# Mutating a helical minibinder against an MmcQ/YjbR family protein

The binder covers a mostly helical surface of an MmcQ/YjbR family DNA-binding protein, where leucines and alanines lie among charged and polar side chains. The binder itself has 63 residues and three helices.

Target sequence: MSDSDTLRELALALPHTSERSSYGTPRFRVKDKLFARLKEDGVTAAIRMNMDQREVFCAAEPEKYHYTPHYAGSPMVLVTLAAVSREEMENLLLEAWLFVAPKRVRDEFAATLAANATTQE

Starting binder: SEERKREVRARLALQREARRLAKEGYSFSEIIEIVDEIAEEEGLPEEIVYRAIIFLAFIIVRQ

Predicted complex (target, then binder):
Amino acid sequence: MSDSDTLRELALALPHTSERSSYGTPRFRVKDKLFARLKEDGVTAAIRMNMDQREVFCAAEPEKYHYTPHYAGSPMVLVTLAAVSREEMENLLLEAWLFVAPKRVRDEFAATLAANATTQE
Amino acid sequence: SEERKREVRARLALQREARRLAKEGYSFSEIIEIVDEIAEEEGLPEEIVYRAIIFLAFIIVRQ
Repeated sequence: MSDSDTLRELALALPHTSERSSYGTPRFRVKDKLFARLKEDGVTAAIRMNMDQREVFCAAEPEKYHYTPHYAGSPMVLVTLAAVSREEMENLLLEAWLFVAPKRVRDEFAATLAANATTQE
Repeated sequence: SEERKREVRARLALQREARRLAKEGYSFSEIIEIVDEIAEEEGLPEEIVYRAIIFLAFIIVRQ
């Protein structure tokens, strides 16, 4: 299961990603665009997610995903870290990164992944 | 909207199928052909297919 160290490790593994602590909590950005942050409670992450996908996830797995009225109009989901596996966290962070990364950065990463995946055939 | 939620579910289903095929030992190229066929049969948008392929590549590389 995941925790704040898992969140940091997996977020920083993505290209062009940096960490800044604002107001005492870690925030992760790709080219200055925020895609994930640790909440002040140390056990919840706010992660970028399409709002339609957020509704699907929150309905299907409310023990993992929720949001509050503060986030209702924002493309963010609150993730209970202890309820989410490392693999699930990787997938969530990749989605969030893809959501906000500049097109050139995203497409370069996609091309690298495809080339590497083909080499492993 | 209900239409966009359906698109989300379709993308997630495609990603699950691609992951399953990868675990069964299909190559990246073979899985892309299968994903493309499913997407064509179901009329899925190109962006949905693109995202599914990125996830597939990511899964294969991290293995």

All structures and binding effects here are computed predictions, and none should be taken as an experimental result. Each mutant is built on the running best and compared with it, beginning with the starting binder.

## Mutant 1

What does R11N/Y50N/I60H do?

Prediction: It scores far below the running best, with no reliable binding pose. In the starting binder, Arg11 bonds to target Gln53 and Glu95, Tyr50 hydrogen-bonds to target Asp107, and Ile60 rests on target Ala117. The shorter asparagines may fail to reach those partners.

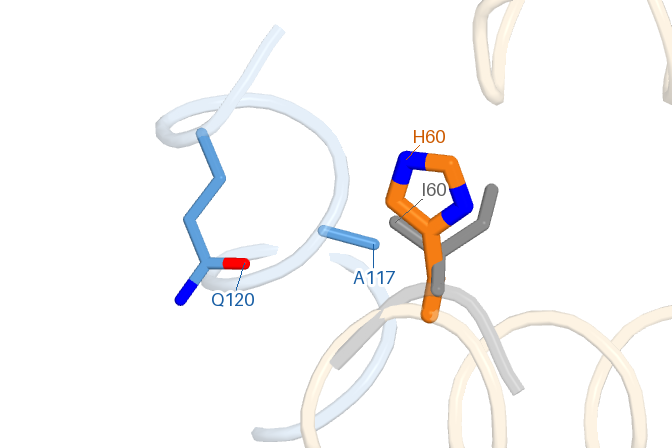
I60H near target Ala117 and Gln120, with the old side chain gray, the new one orange and target residues blue. Dashes in these pictures mark polar contacts in a single prediction; only those that persist from model to model count as bonds in the text.

## Mutant 2

How does F28L/Y50F/I60V fare?

Prediction: A large loss, with placement uncertain. Binder Phe28, in helix 2, lies against target Ala114, Ala117 and Glu121. Leucine and valine offer less surface around Ala117, while Y50F removes the hydroxyl that bonds to target Asp107. Any of these could contribute.

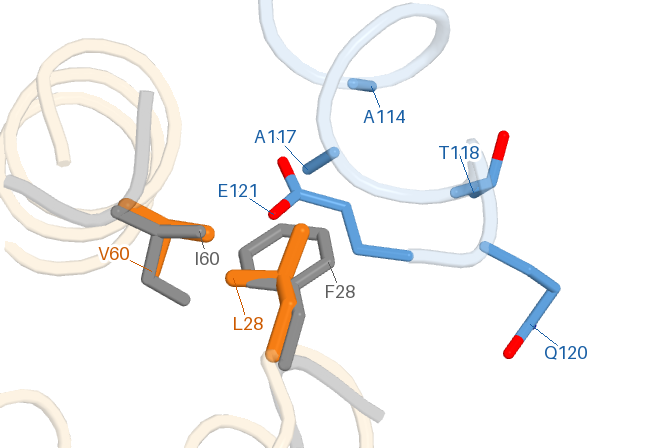
F28L and I60V beside target Ala114, Ala117 and Glu121.

## Mutant 3

What follows from K5R/Q15L/F28I?

Prediction: The mutant is far inferior by the score and has no dependable pose. Binder Lys5 originally leans on target Glu55 and Val56, while Gln15 only grazes target Glu95. Since K5R preserves charge, losing the ring at 28 is a plausible cause.

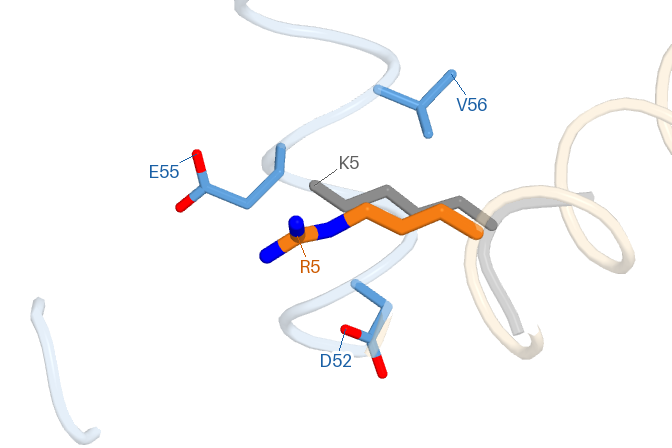
K5R near target Asp52, Glu55 and Val56.

## Mutant 4

How does F28M/S29L/V61L compare?

Prediction: It falls far below the running best, its docking unresolved. Leucine cannot make binder Ser29's side-chain hydrogen bond to target Glu121. The other mutations reshape the binder where Phe28 and Val61 meet target Ala117.

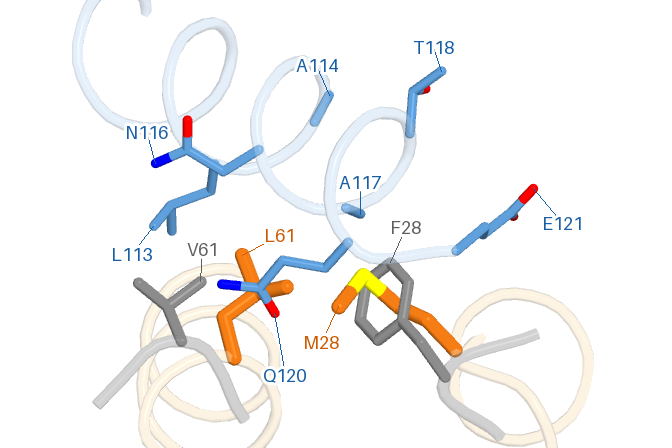
V61L and F28M around target Leu113, Ala114, Asn116 and Ala117.

## Mutant 5

What happens with F28N/Y50R/R62Y?

Prediction: A large loss, without a trustworthy pose. Binder Arg62 forms salt bridges with target Glu87 and Glu90 and a hydrogen bond with Asn91, and tyrosine lacks its charge. The aromatic rings at binder positions 28 and 50 also disappear, so the cause cannot be separated.

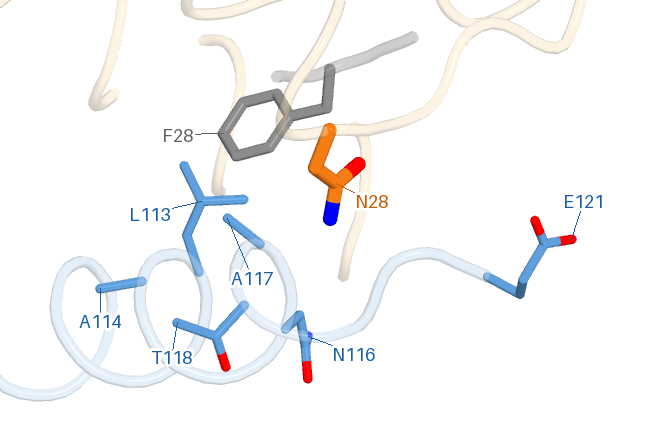
F28N beside target Ala114, Ala117 and Glu121.

## Mutant 6

What is the effect of R11H/R19H/I54F?

Prediction: It scores level with the running best. Binder Phe54 keeps isoleucine's contacts with target Leu98 and Ala110 and adds Leu94, Arg106, Phe109 and Leu113. However, binder His11 keeps only a hydrogen bond to target Glu95, and His19 gives up the salt bridge to target Glu87. Wider packing may offset weaker charge pairing.

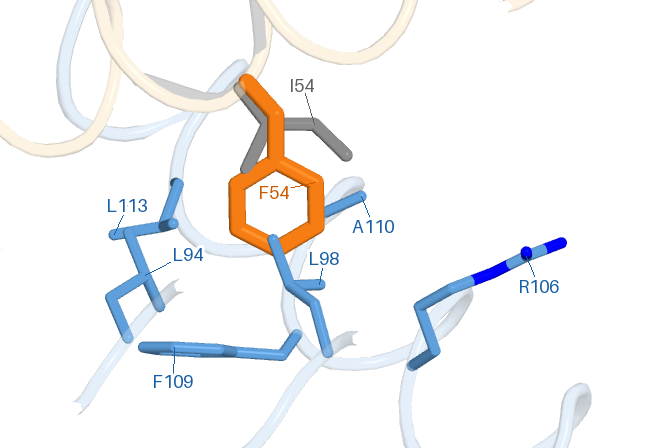
I54F among target Leu94, Leu98, Phe109 and Leu113.

## Mutant 7

Where does S1A/L12F/I60V land?

Prediction: Below the running best, with no clear pose. Binder Ser1 bonds to target Asp52 through its backbone, which alanine retains. Binder Leu12 sits against target Phe57, where a ring might crowd the fit, and I60V trims the side chain facing target Ala117.

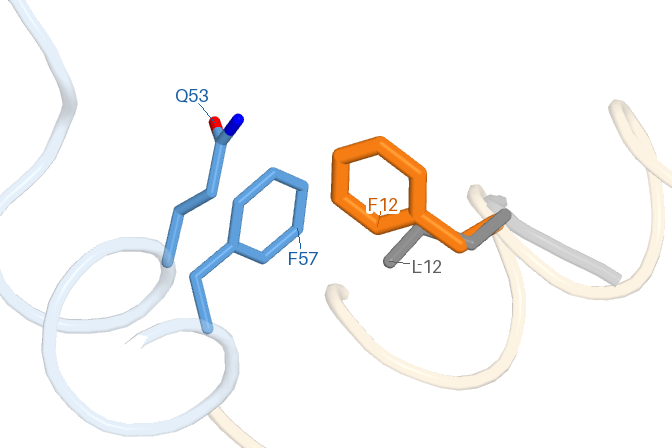
L12F next to target Gln53 and Phe57.

## Mutant 8

What does V8K/R9K/Q15L bring?

Prediction: A large loss, and the binder cannot be placed reliably. Its Val8 nestles against target Gln53 and Val56, with its Arg9 also touching Val56. A long, charged lysine may be poorly suited to valine's compact site.

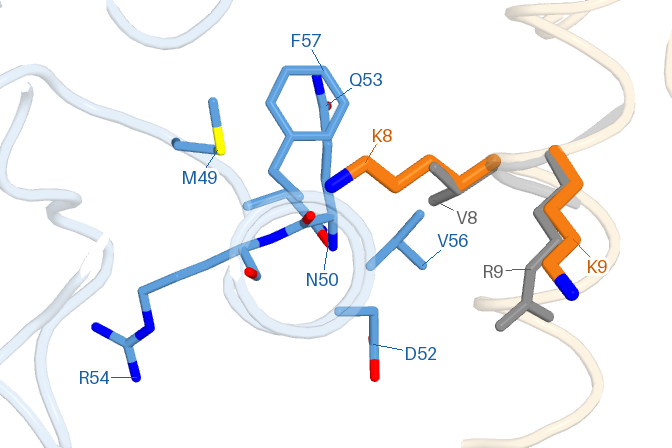
V8K and R9K, overlaid on the earlier design's pose, near target Gln53 and Val56.

## Mutant 9

How does R4E/R51K/A57L perform?

Prediction: It is inferior by the score. Binder Glu4 puts negative charge beside target Asp52, while Lys51 reaches target Leu98 and Phe99 but brings positive charge near Arg106. Binder Leu57 adds target Ala114 to its Leu113 contact as binder Phe28 loses Ala114. Repulsion and displacement could both matter.

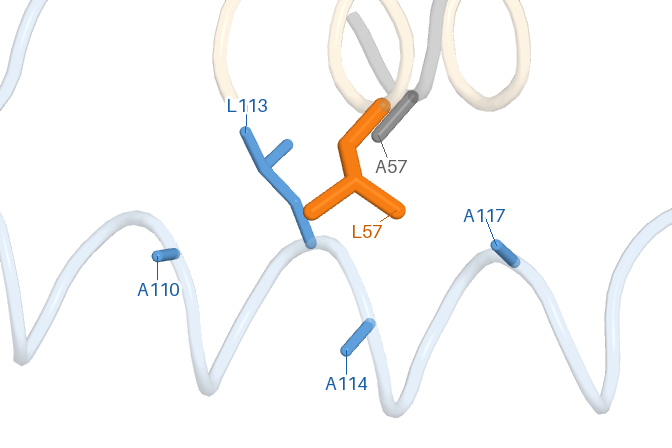
A57L near target Leu113 and Ala114.

## Mutant 10

What comes of R11K/Y50F/I60V?

Prediction: The score is essentially unchanged. Binder Lys11 keeps arginine's bonds to target Gln53 and Glu95, and Val60 still touches target Ala117. Binder Phe50 trades the hydrogen bond to target Asp107 for packing against Arg106 and Ala110. Tolerance of Y50F/I60V here points toward F28L as the problem in mutant 2.

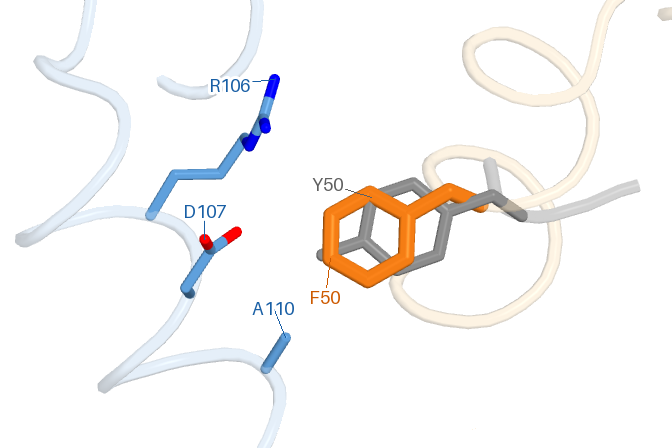
Y50F beside target Arg106, Asp107 and Ala110.

## Mutant 11

How does R9W/F58Y/R62L turn out?

Prediction: It scores below the running best. Binder Trp9 touches target Val56, as arginine does. Binder Tyr58 keeps target Leu94 and Leu113, gains Leu14 and Phe109, and leaves Glu90. Binder Leu62 makes no lasting contact, so losing arginine's salt bridges is a likely cost.

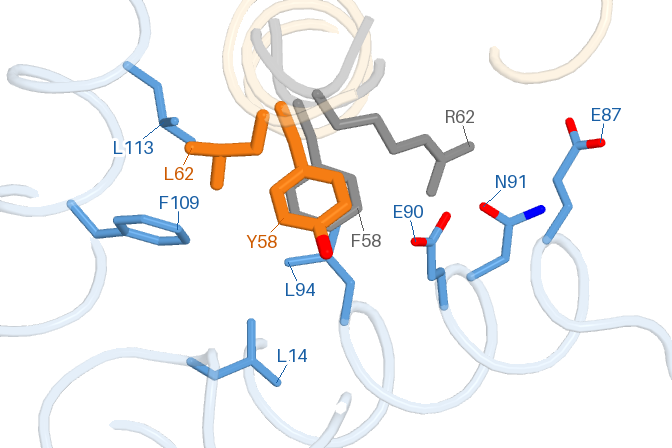
F58Y and R62L near target Leu14, Glu87, Glu90 and Leu94.

## Mutant 12

What does R51Q/V61Q/R62Y change?

Prediction: A loss against the running best. Binder position 51 remains out of steady contact, and Gln61 hydrogen-bonds to target Asn116 but leaves Ala117. Binder Tyr62 merely brushes target Leu113, abandoning Glu87, Glu90 and Asn91. This acidic patch seems to favor a positive partner.

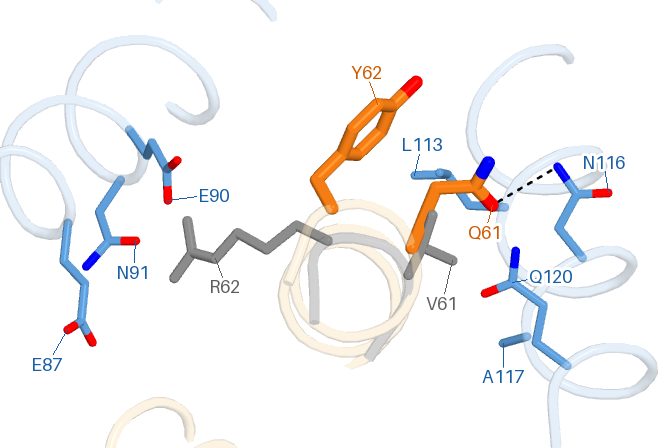
V61Q and R62Y near target Glu87, Glu90, Asn116 and Ala117.

## Mutant 13

What is the result of V8Y/F28V/F58Y?

Prediction: By the score it is far inferior, and its pose is uncertain. The binder gains bulk at position 8, facing target Gln53 and Val56, and loses it at 28, over target Ala114 and Ala117. Either may matter more than the hydroxyl added at 58.

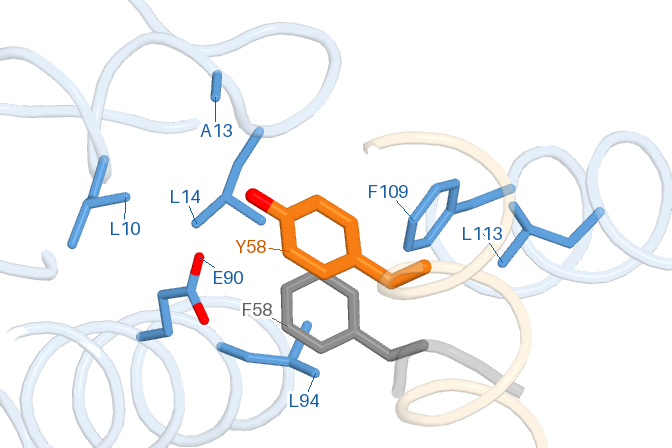
F58Y near target Leu14, Leu94, Phe109 and Leu113.

## Mutant 14

How does Q15F/E46D/F58Y score?

Prediction: About even with the running best. Binder Phe15 only skims target Asn91, and position 46 has no steady contact before or after. Binder Tyr58 adds target Leu14 and Phe109, while binder Ile54 slips off target Leu98. Tyrosine appears tolerated at 58.

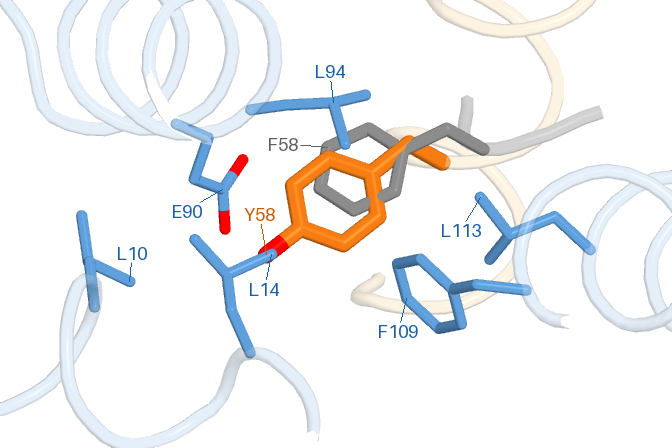
F58Y among target Leu14, Glu90, Leu94 and Phe109.

## Mutant 15

What happens with S29K/A57S/I59R?

Prediction: A large gain, making this the running best, with all three mutations carried forward. Where binder Ile59 has no stable contact, Arg59 forms salt bridges with target Glu87 and Glu90 and hydrogen-bonds to Asn91. Binder Ser57 still touches target Leu113, and Lys29 loses serine's hydrogen bonds to target Glu121. Added positive charge at the acidic patch is the likeliest explanation, though I59R is not tested alone.

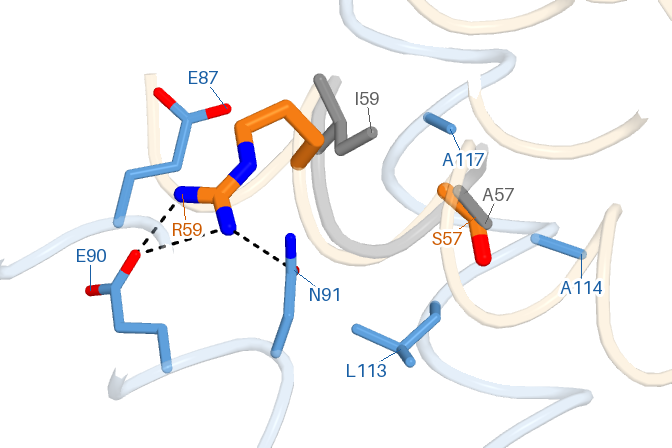
A57S and I59R near target Glu87, Glu90, Asn91 and Leu113.

## Mutant 16

Where does Q15L/F55L/F58Y stand?

Prediction: It scores below the new running best. Binder Phe55 spans target Asn91, Leu94, Glu95 and Leu98, whereas leucine reaches only Leu94 and Glu95. Binder Leu15 stays clear of the target and Tyr58 keeps phenylalanine's partners, suggesting that reduced coverage at 55 is the cost.

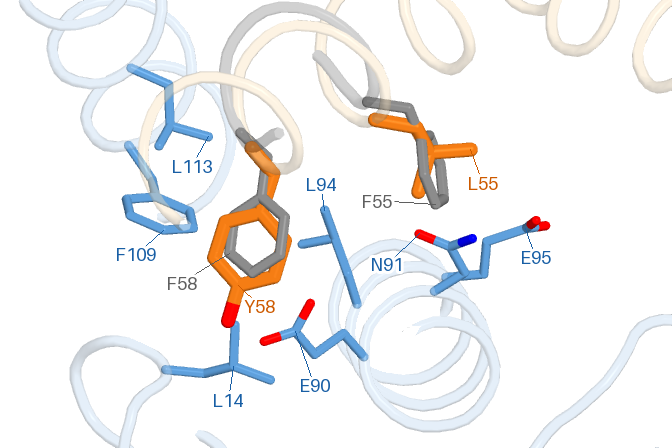
F58Y and F55L near target Asn91, Leu94, Glu95 and Phe109.

## Mutant 17

What does K5E/Y50D/F58M do?

Prediction: A large loss, leaving no credible pose. The binder gains acids at position 5, facing target Glu55, and at 50, facing target Asp107, both inviting repulsion. Methionine also replaces the ring lodged among target Leu14, Leu94, Phe109 and Leu113.

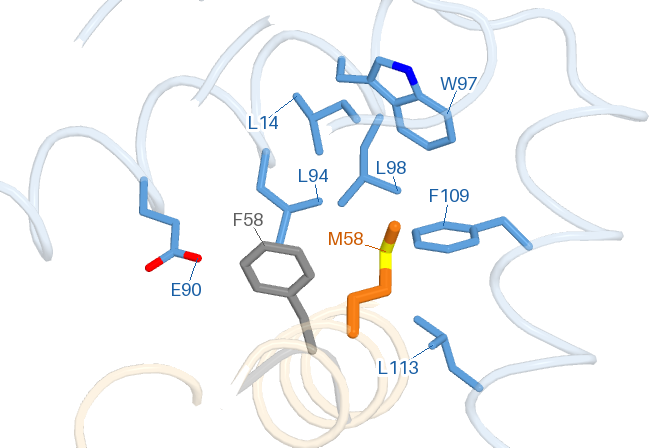
F58M among target Leu14, Leu94, Phe109 and Leu113.

## Mutant 18

How does R11K/Y50F/F58Y fare?

Prediction: It is superior by the score and becomes the running best, retaining all three mutations. Binder Lys11 and Tyr58 keep their predecessors' partners, while Phe50 stays on target Arg106 and Ala110 without the Asp107 bond. Binder Ile54 gains target Leu113, and binder Arg59 adds a hydrogen bond to target Glu87's backbone. These small shifts do not clearly explain the gain.

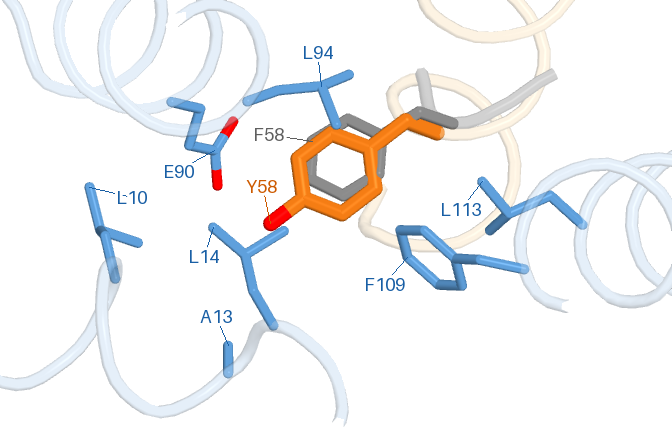
F58Y beside target Leu14, Leu94, Phe109 and Leu113.

## Mutant 19

What follows from S1T/L12A/V61I?

Prediction: The mutant is inferior by the score. Binder Thr1 makes a backbone hydrogen bond to target Asp52, but Ala12 no longer reaches target Phe57, and Ile61 swaps target Ala117 for Gln120. Lost hydrophobic packing may outweigh the new bond.

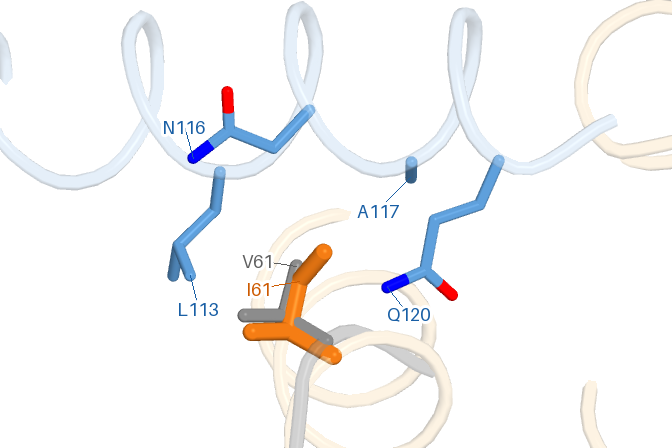
V61I near target Leu113, Asn116, Ala117 and Gln120.

## What the predictions favor

The overall best is mutant 18, which combines S29K/A57S/I59R with R11K/Y50F/F58Y. It scores far above the start and has a confidently modelled interface.

Final binder: SEERKREVRAKLALQREARRLAKEGYSFKEIIEIVDEIAEEEGLPEEIVFRAIIFLSYRIVRQ

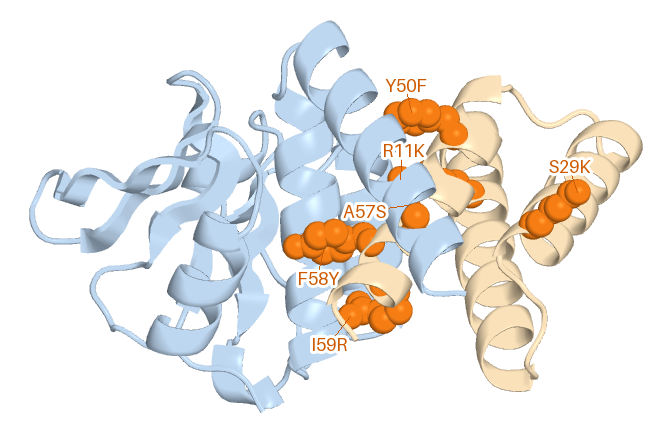
The final complex, with the target pale blue, the binder pale orange and side chains that differ from the start as orange spheres.

Because mutations come in groups, preferences at single positions are inferences. Binder helix 3 carries much of the predicted interface. Its Ile54, Phe55 and Tyr58 together cover target Leu14, Leu94, Leu98, Phe109 and Leu113, favoring large hydrophobic or aromatic side chains. Binder position 50 suits a ring against target Arg106 and Ala110, and arginines at 59 and 62 complement the acidic patch of target Glu87 and Glu90.

On helix 1, the predictions favor compact Val8 against target Val56, Leu12 against target Phe57, and lysine or arginine at 11 for target Gln53 and Glu95. Around target Ala117, they favor keeping binder Phe28 and Val61, since every mutant replacing either scores lower.

The changes to avoid on the binder are acids at 4, 5 or 50, which face target carboxylates, along with bulky residues at 8, a neutral residue at 62, and loss of the rings at 28, 50, 55 or 58.